Researcher: The target is the GCN5 N-acetyltransferase of Paeniclostridium sordellii: MESLFSCFDKFNAGNYIIRHINENDYEDIYSIYGDAEVMKYDIGNLLKSLDEAKNSIETIHRGILNKWFIRWAIIDKYTYEFIGTIAFHHFEFDKHKVQIGYNLKKSYWRRGIMSDVLKLTIDYLQSNSLLETIEASIDDENVASVKLVEKLGFKLSNRENNKLIFTKKLI

The starting nanobody is: EVQLVESGGGLVQAGGSLRLFCAASGFTVSKYDMAWLRQAPGKRREWVALINHGFGTLYADSVKDRFTISRDNAKNTVSLQMNSLKPEDTAIYFCARIERGIISLWGQGTQVTVSS

This is the structural model for those sequences.
Amino acid sequence: MESLFSCFDKFNAGNYIIRHINENDYEDIYSIYGDAEVMKYDIGNLLKSLDEAKNSIETIHRGILNKWFIRWAIIDKYTYEFIGTIAFHHFEFDKHKVQIGYNLKKSYWRRGIMSDVLKLTIDYLQSNSLLETIEASIDDENVASVKLVEKLGFKLSNRENNKLIFTKKLI
Amino acid sequence: EVQLVESGGGLVQAGGSLRLFCAASGFTVSKYDMAWLRQAPGKRREWVALINHGFGTLYADSVKDRFTISRDNAKNTVSLQMNSLKPEDTAIYFCARIERGIISLWGQGTQVTVSS
Repeated sequence: MESLFSCFDKFNAGNYIIRHINENDYEDIYSIYGDAEVMKYDIGNLLKSLDEAKNSIETIHRGILNKWFIRWAIIDKYTYEFIGTIAFHHFEFDKHKVQIGYNLKKSYWRRGIMSDVLKLTIDYLQSNSLLETIEASIDDENVASVKLVEKLGFKLSNRENNKLIFTKKLI
Repeated sequence: EVQLVESGGGLVQAGGSLRLFCAASGFTVSKYDMAWLRQAPGKRREWVALINHGFGTLYADSVKDRFTISRDNAKNTVSLQMNSLKPEDTAIYFCARIERGIISLWGQGTQVTVSS
């Protein structure tokens, strides 16, 4: 699992490129995490400025450097547009286990994009990182996300307050 | 209500010490990565210190070995011990909650002024 933090600058996921977020992505980070509809099921304040997006990129870089969490950019392979992010957090290195999170810009919803990206990203991780288990914690009202992970073979394994915990075993 | 409230700021002489506190309500700090950032007059907010949900800590080079971030899970607080303060440490200090690298909550800030 530690190899996730030192792996490629980018890799292909079908029609998408998965790459590290860099300092020039701050406008796209703001457009995602400053959008109330994208962030509907997340707790807390939206980003309120481009400077807050720059601060978040700094924390992303430091988190990756210290193996605390990962957030990668999802890029359209043909237009080069930044369309969303995928994250890995709450690493349990001794159990080869990680939690997954994701966001897309609103204009890219309901096109099967996140399903394709997640499937191919999980396949990549399974082949390259000795990952055994992936979990997702999803607001029980977020029906679209629940259906997405069920389609990808995740099974409901627990419930904590308003969060459904889905688990996918890769081995 | 979900919020962060900073306290403990004030005026202090160069070389002195000060301890800031960040009280969280509406969520459990131990489930999140937490940070202190600061904004000096005319400058952009910059990160100062990070603490992850597992007690790992990181510091900006400018404050390393002088500042210590810590968490008290029983009191649901994060604190910043600031030693050997310099005039360039003068700023508004903000507590922040971080979710997977994204800052998701800010406090109102507390003023620290370091006189020469």

How does it sit?

Modeller: Structures and binding effects alike come from computed models, not measurements. Numbering is sequential along each chain, with no antibody scheme.

In the nanobody's CDR3, Arg100 reaches target Asp42, Arg71 and His89, while Ile103 meets the target helix carrying Asn55 and Ser56. CDR2 gathers around target Trp68. Framework residues Leu37, Trp47 and Trp106 rest against target Asn55, Arg62 and Glu52, respectively.

Researcher: What does Ile103 to Val do in CDR3?

Modeller: Predicted binding is greatly reduced, so the starting design remains the current lead. Like isoleucine, valine touches target Asn55 and makes a backbone hydrogen bond to Ser56, but binder Arg45 loses its backbone hydrogen bond to Asn55. The shorter side chain may seat the helix differently, though the contacts hardly explain so large an effect.

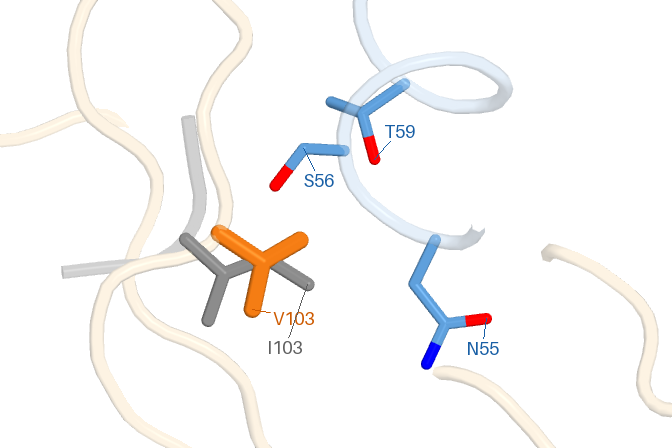
Ile103 to Val, with the old side chain gray, the new one orange, and target Asn55, Ser56 and Thr59 blue. Here and below, any dashes link polar atoms that lie close in one sampled model; the text counts only contacts that most of the models share.

Researcher: And His53 to Trp, in CDR2?

Modeller: That is predicted to be neutral and is not kept. Either ring lies against target His90, so the larger one appears to add nothing useful.

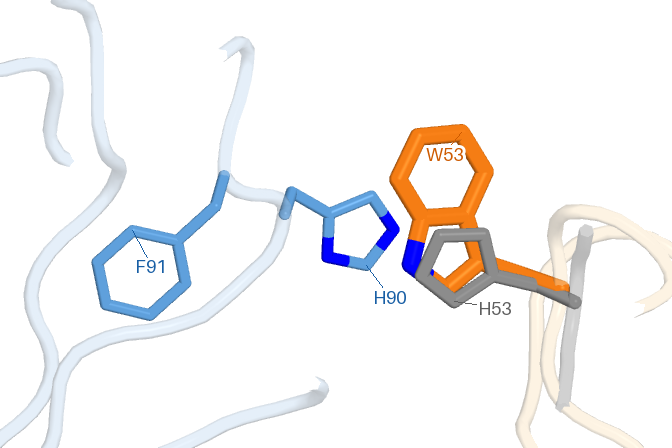
His53 to Trp beside target His90 and Phe91.

Researcher: What about its neighbour, Asn52 to Ile?

Modeller: The mutation is predicted to be strongly deleterious. Asparagine rests against target Trp68, whereas the isoleucine design has no reliable placement. A branched, nonpolar side chain may fit poorly here, but there are no trustworthy new contacts to confirm that.

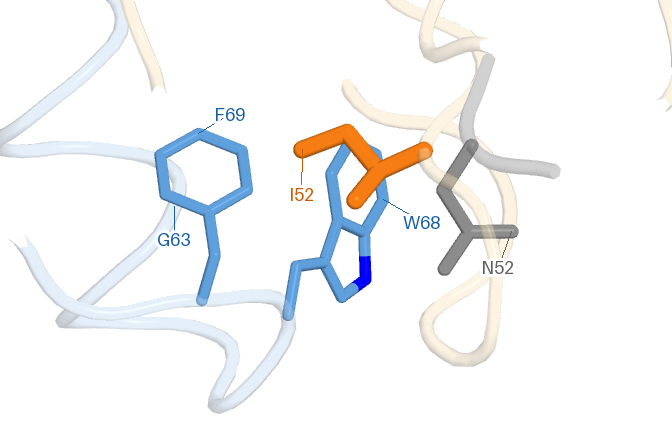
Asn52 to Ile, laid onto the earlier design's pose, with target Gly63, Trp68 and Phe69.

Researcher: How does Gly56 to Phe fare, also in CDR2?

Modeller: Predicted binding falls sharply. Glycine only grazes target Trp68, and how the phenylalanine design sits is uncertain. The loop may need glycine's backbone freedom or lack room for a ring.

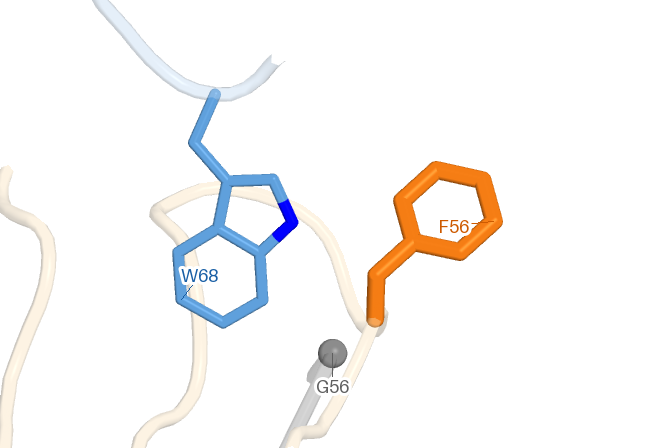
Gly56 to Phe near target Trp68.

Researcher: What happens with Gly101 to Asn, in CDR3?

Modeller: Predicted binding is much reduced. Glycine lightly brushes target Ser56, Thr59, Ile60 and Phe69, which suggests a tight space. Asparagine could crowd it, although this design cannot be placed with confidence.

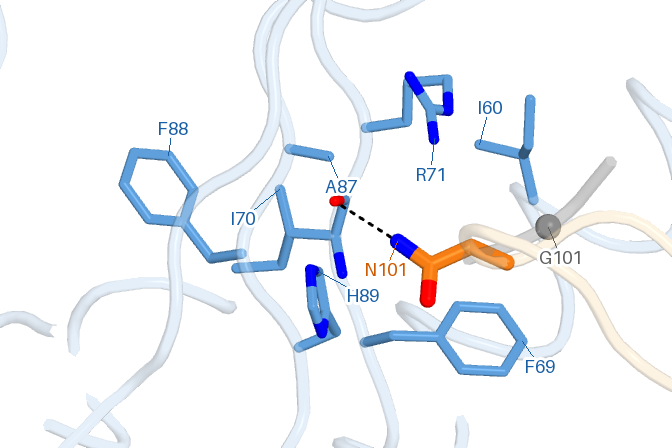
Gly101 to Asn among target Ile60, Phe69, Ile70 and Arg71.

Researcher: Back in CDR2, what about Asn52 to Arg?

Modeller: It is predicted to be highly deleterious, and the starting design is still the current lead. No dependable pose shows what replaces asparagine's contact with target Trp68. Since both isoleucine and arginine do badly, the position may prefer a compact, neutral, polar side chain.

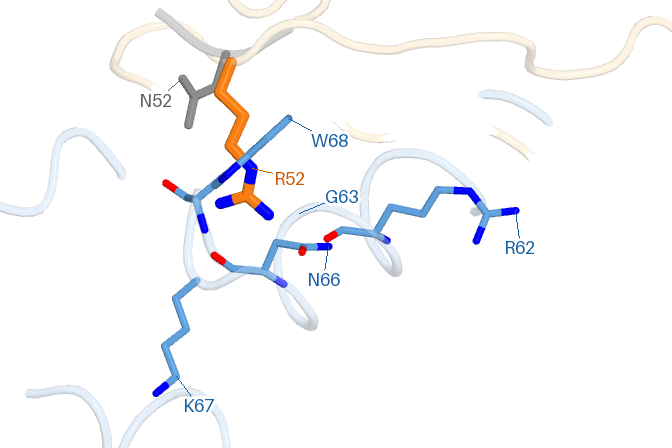
Asn52 to Arg, laid onto the earlier design's pose, with target Arg62, Asn66 and Trp68.

Researcher: What does Arg100 to Val do in CDR3?

Modeller: Predicted binding is greatly improved, and this design becomes the current lead. Arginine forms a salt bridge with target Asp42 and touches Ala87 and His89, but it also brings its positive charge close to target Arg71. Valine gives up the salt bridge, keeps the backbone hydrogen bond to Arg71, and nestles against Phe69, Arg71 and His89. Relief from repulsion and a compact nonpolar fit probably outweigh the lost ion pair.

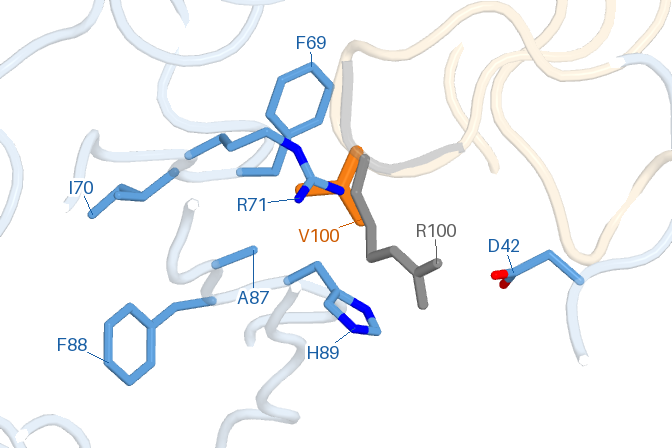
Arg100 to Val with target Asp42, Phe69, Arg71 and His89.

Researcher: With Val100 in place, what about Ile103 to Arg?

Modeller: Predicted binding drops steeply. Arginine gains a salt bridge with target Glu52 but loses isoleucine's packing against Asn55 and backbone hydrogen bond to Ser56. The current lead's salt bridge from binder Arg44 to target Asp51 also goes. As with valine here, the likely cost is isoleucine's particular fit against the helix.

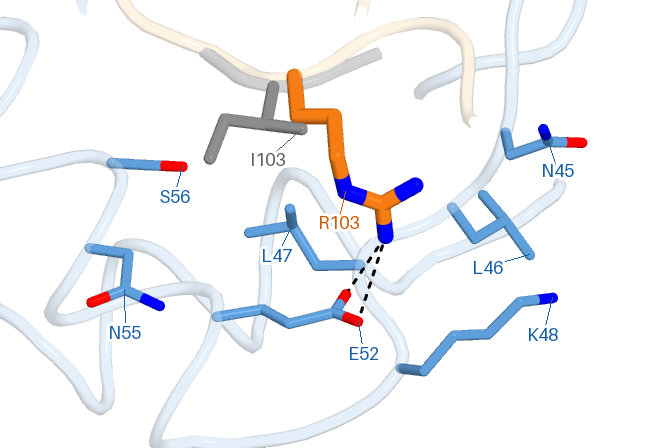
Ile103 to Arg with target Glu52, Asn55 and Ser56.

Researcher: And Gly101 to Glu?

Modeller: That is predicted to be strongly deleterious. Glycine's light contacts give way to an uncertain pose. A charged side chain would plausibly be hard to accommodate beside the target's nonpolar Ile60 and Phe69.

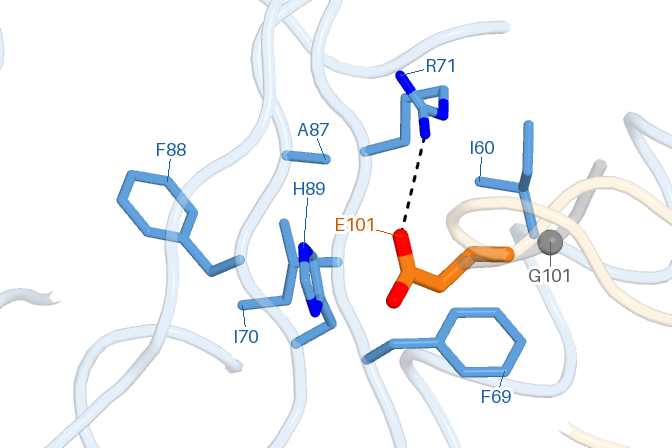
Gly101 to Glu among target Ile60, Phe69, Arg71 and His89.

Researcher: How does His53 to Tyr compare with the current lead?

Modeller: Predicted binding is essentially unchanged, so histidine stays. Tyrosine leans on target His90, just as histidine and tryptophan do. Elsewhere, binder Arg97 gains contact with target Ile43, while binder Arg44 loses its salt bridge to target Asp51, suggesting that this bridge is not decisive.

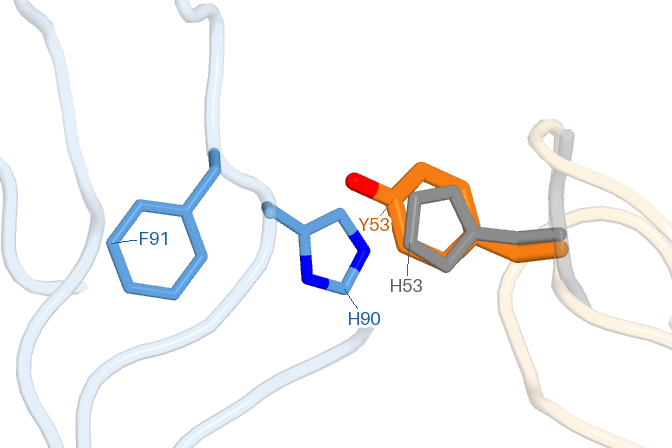
His53 to Tyr beside target His90 and Phe91.

Researcher: What comes of Ser104 to Gly, in CDR3?

Modeller: The mutation is predicted to be beneficial and joins Val100 in the current lead. Serine's backbone hydrogen bonds to that of target Asn45, whereas glycine makes a backbone hydrogen bond to target Lys48. Binder Asp33 and Ile98 gain packing against target Phe69, and binder Glu99 gains a backbone hydrogen bond to target Arg71. In exchange, target Ile43 loses its packing with binder Val2 and its hydrogen bond from binder Arg97, and binder Arg44 leaves target Asp51. Glycine's flexibility may let the loop settle more favorably.

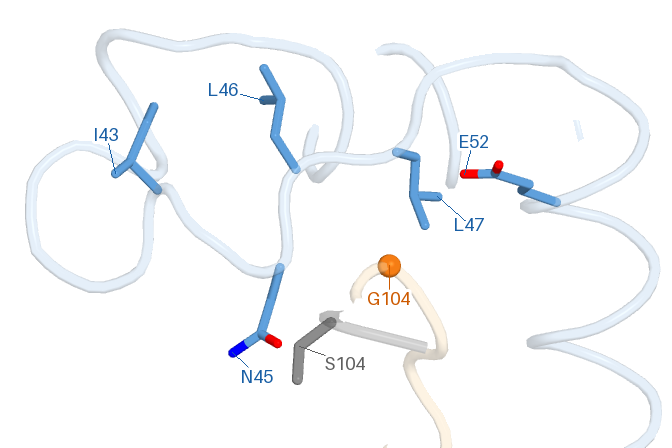
Ser104 to Gly near target Ile43, Asn45, Leu47 and Glu52.

Researcher: What about Gly101 to Pro on that design?

Modeller: Predicted binding is severely reduced. No reliable arrangement replaces glycine's glancing contact with the target helix and Phe69. Proline adds bulk and restricts the backbone, and either could disturb CDR3.

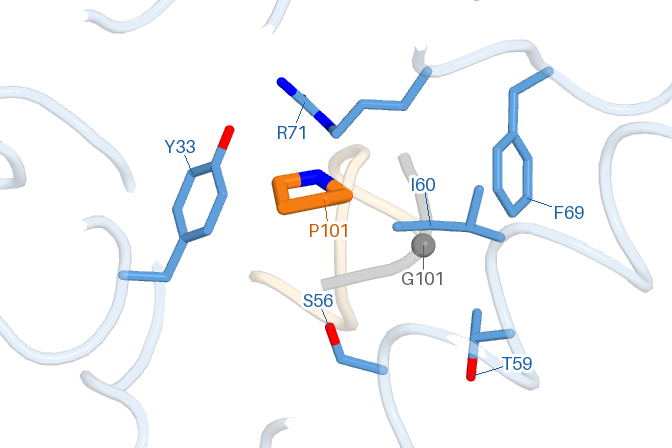
Gly101 to Pro with target Ser56, Thr59, Ile60 and Phe69.

Researcher: And Arg97 to His, near the start of CDR3?

Modeller: Predicted binding is reduced, so arginine stays. Arginine now just skims target Asn45, and histidine similarly skims Ile43 and Gly44. Binder Phe27 and Tyr32 gain packing against target Ile43, and binder Arg45 gains a salt bridge to target Glu52, but binder Gly104 loses its backbone hydrogen bond to target Lys48. The cost may therefore be indirect, through the loop's shape.

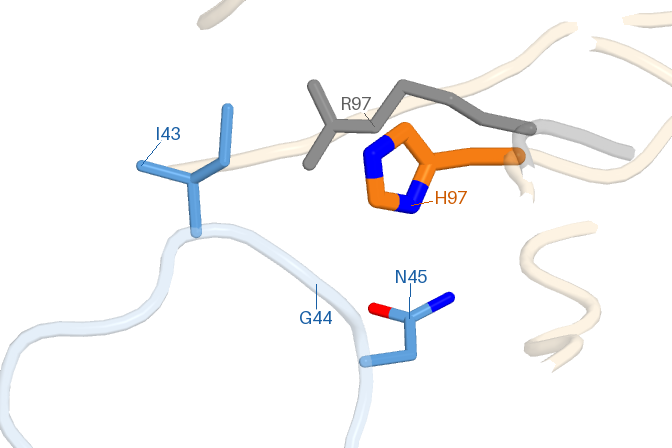
Arg97 to His beside target Ile43, Gly44 and Asn45.

Researcher: What does Leu58 to Asp do in CDR2?

Modeller: Predicted binding is improved, and Asp58 is carried into the current lead. Leucine lies against target Asn66 and Trp68. Aspartate gives up Trp68 but still touches Asn66, adding a hydrogen bond to it and a salt bridge to target Arg62. A carboxylate seems to suit this polar, positively charged patch better than a hydrocarbon does.

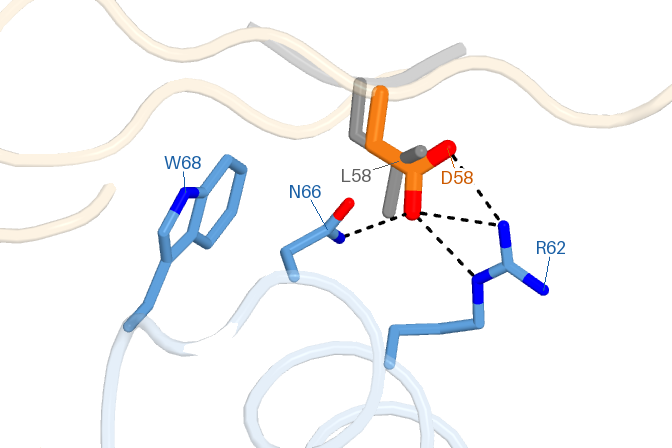
Leu58 to Asp with target Arg62, Asn66 and Trp68.

Researcher: How does Gly101 to Met fare?

Modeller: It is predicted to be strongly deleterious and is not kept. Methionine presses against target Ile60, Phe69, Ile70 and Arg71, where glycine makes little contact. However, binder Ile98 loses its packing against Phe69, and binder Val100 its packing against Phe69 and Arg71. The new side chain appears to displace its neighbours, consistent with the crowding suspected for asparagine, glutamate and proline.

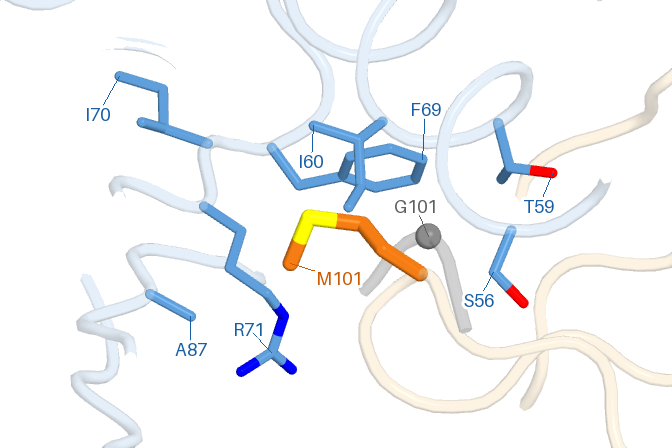
Gly101 to Met among target Ile60, Phe69, Ile70 and Arg71.

Researcher: Which design is best overall?

Modeller: The one combining Arg100 to Val, Ser104 to Gly and Leu58 to Asp, whose predicted binding is greatly improved over the start and whose interface is confidently modelled. Its sequence is: EVQLVESGGGLVQAGGSLRLFCAASGFTVSKYDMAWLRQAPGKRREWVALINHGFGTDYADSVKDRFTISRDNAKNTVSLQMNSLKPEDTAIYFCARIEVGIIGLWGQGTQVTVSS

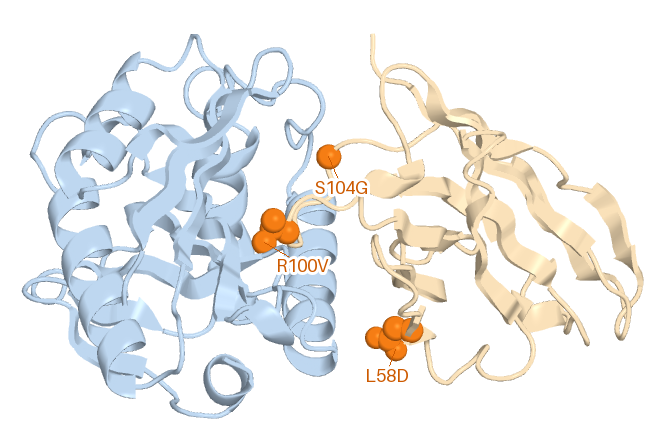
The whole final complex, with the target pale blue, the binder pale orange, and the side chains that differ from the start as orange spheres.

Researcher: So what does this target want from a binder?

Modeller: The predictions favor a closely fitting CDR3, supported by framework contacts along the target helix. That means compact, nonpolar Val100 against target Phe69, Arg71 and His89, Ile103 against the helix, and glycine at binder positions 101 and 104, probably for space and flexibility. Arginine is preferred to histidine at binder position 97.

In CDR2, they favor Asn52 beside target Trp68, glycine at 56, and an acidic residue at 58 facing target Arg62 and Asn66. Binder position 53 accepts histidine, tyrosine or tryptophan about equally.

They argue against positive charge beside target Arg71, added bulk at binder positions 52, 56 and 101, and new contacts that come at the expense of the existing fit of CDR3.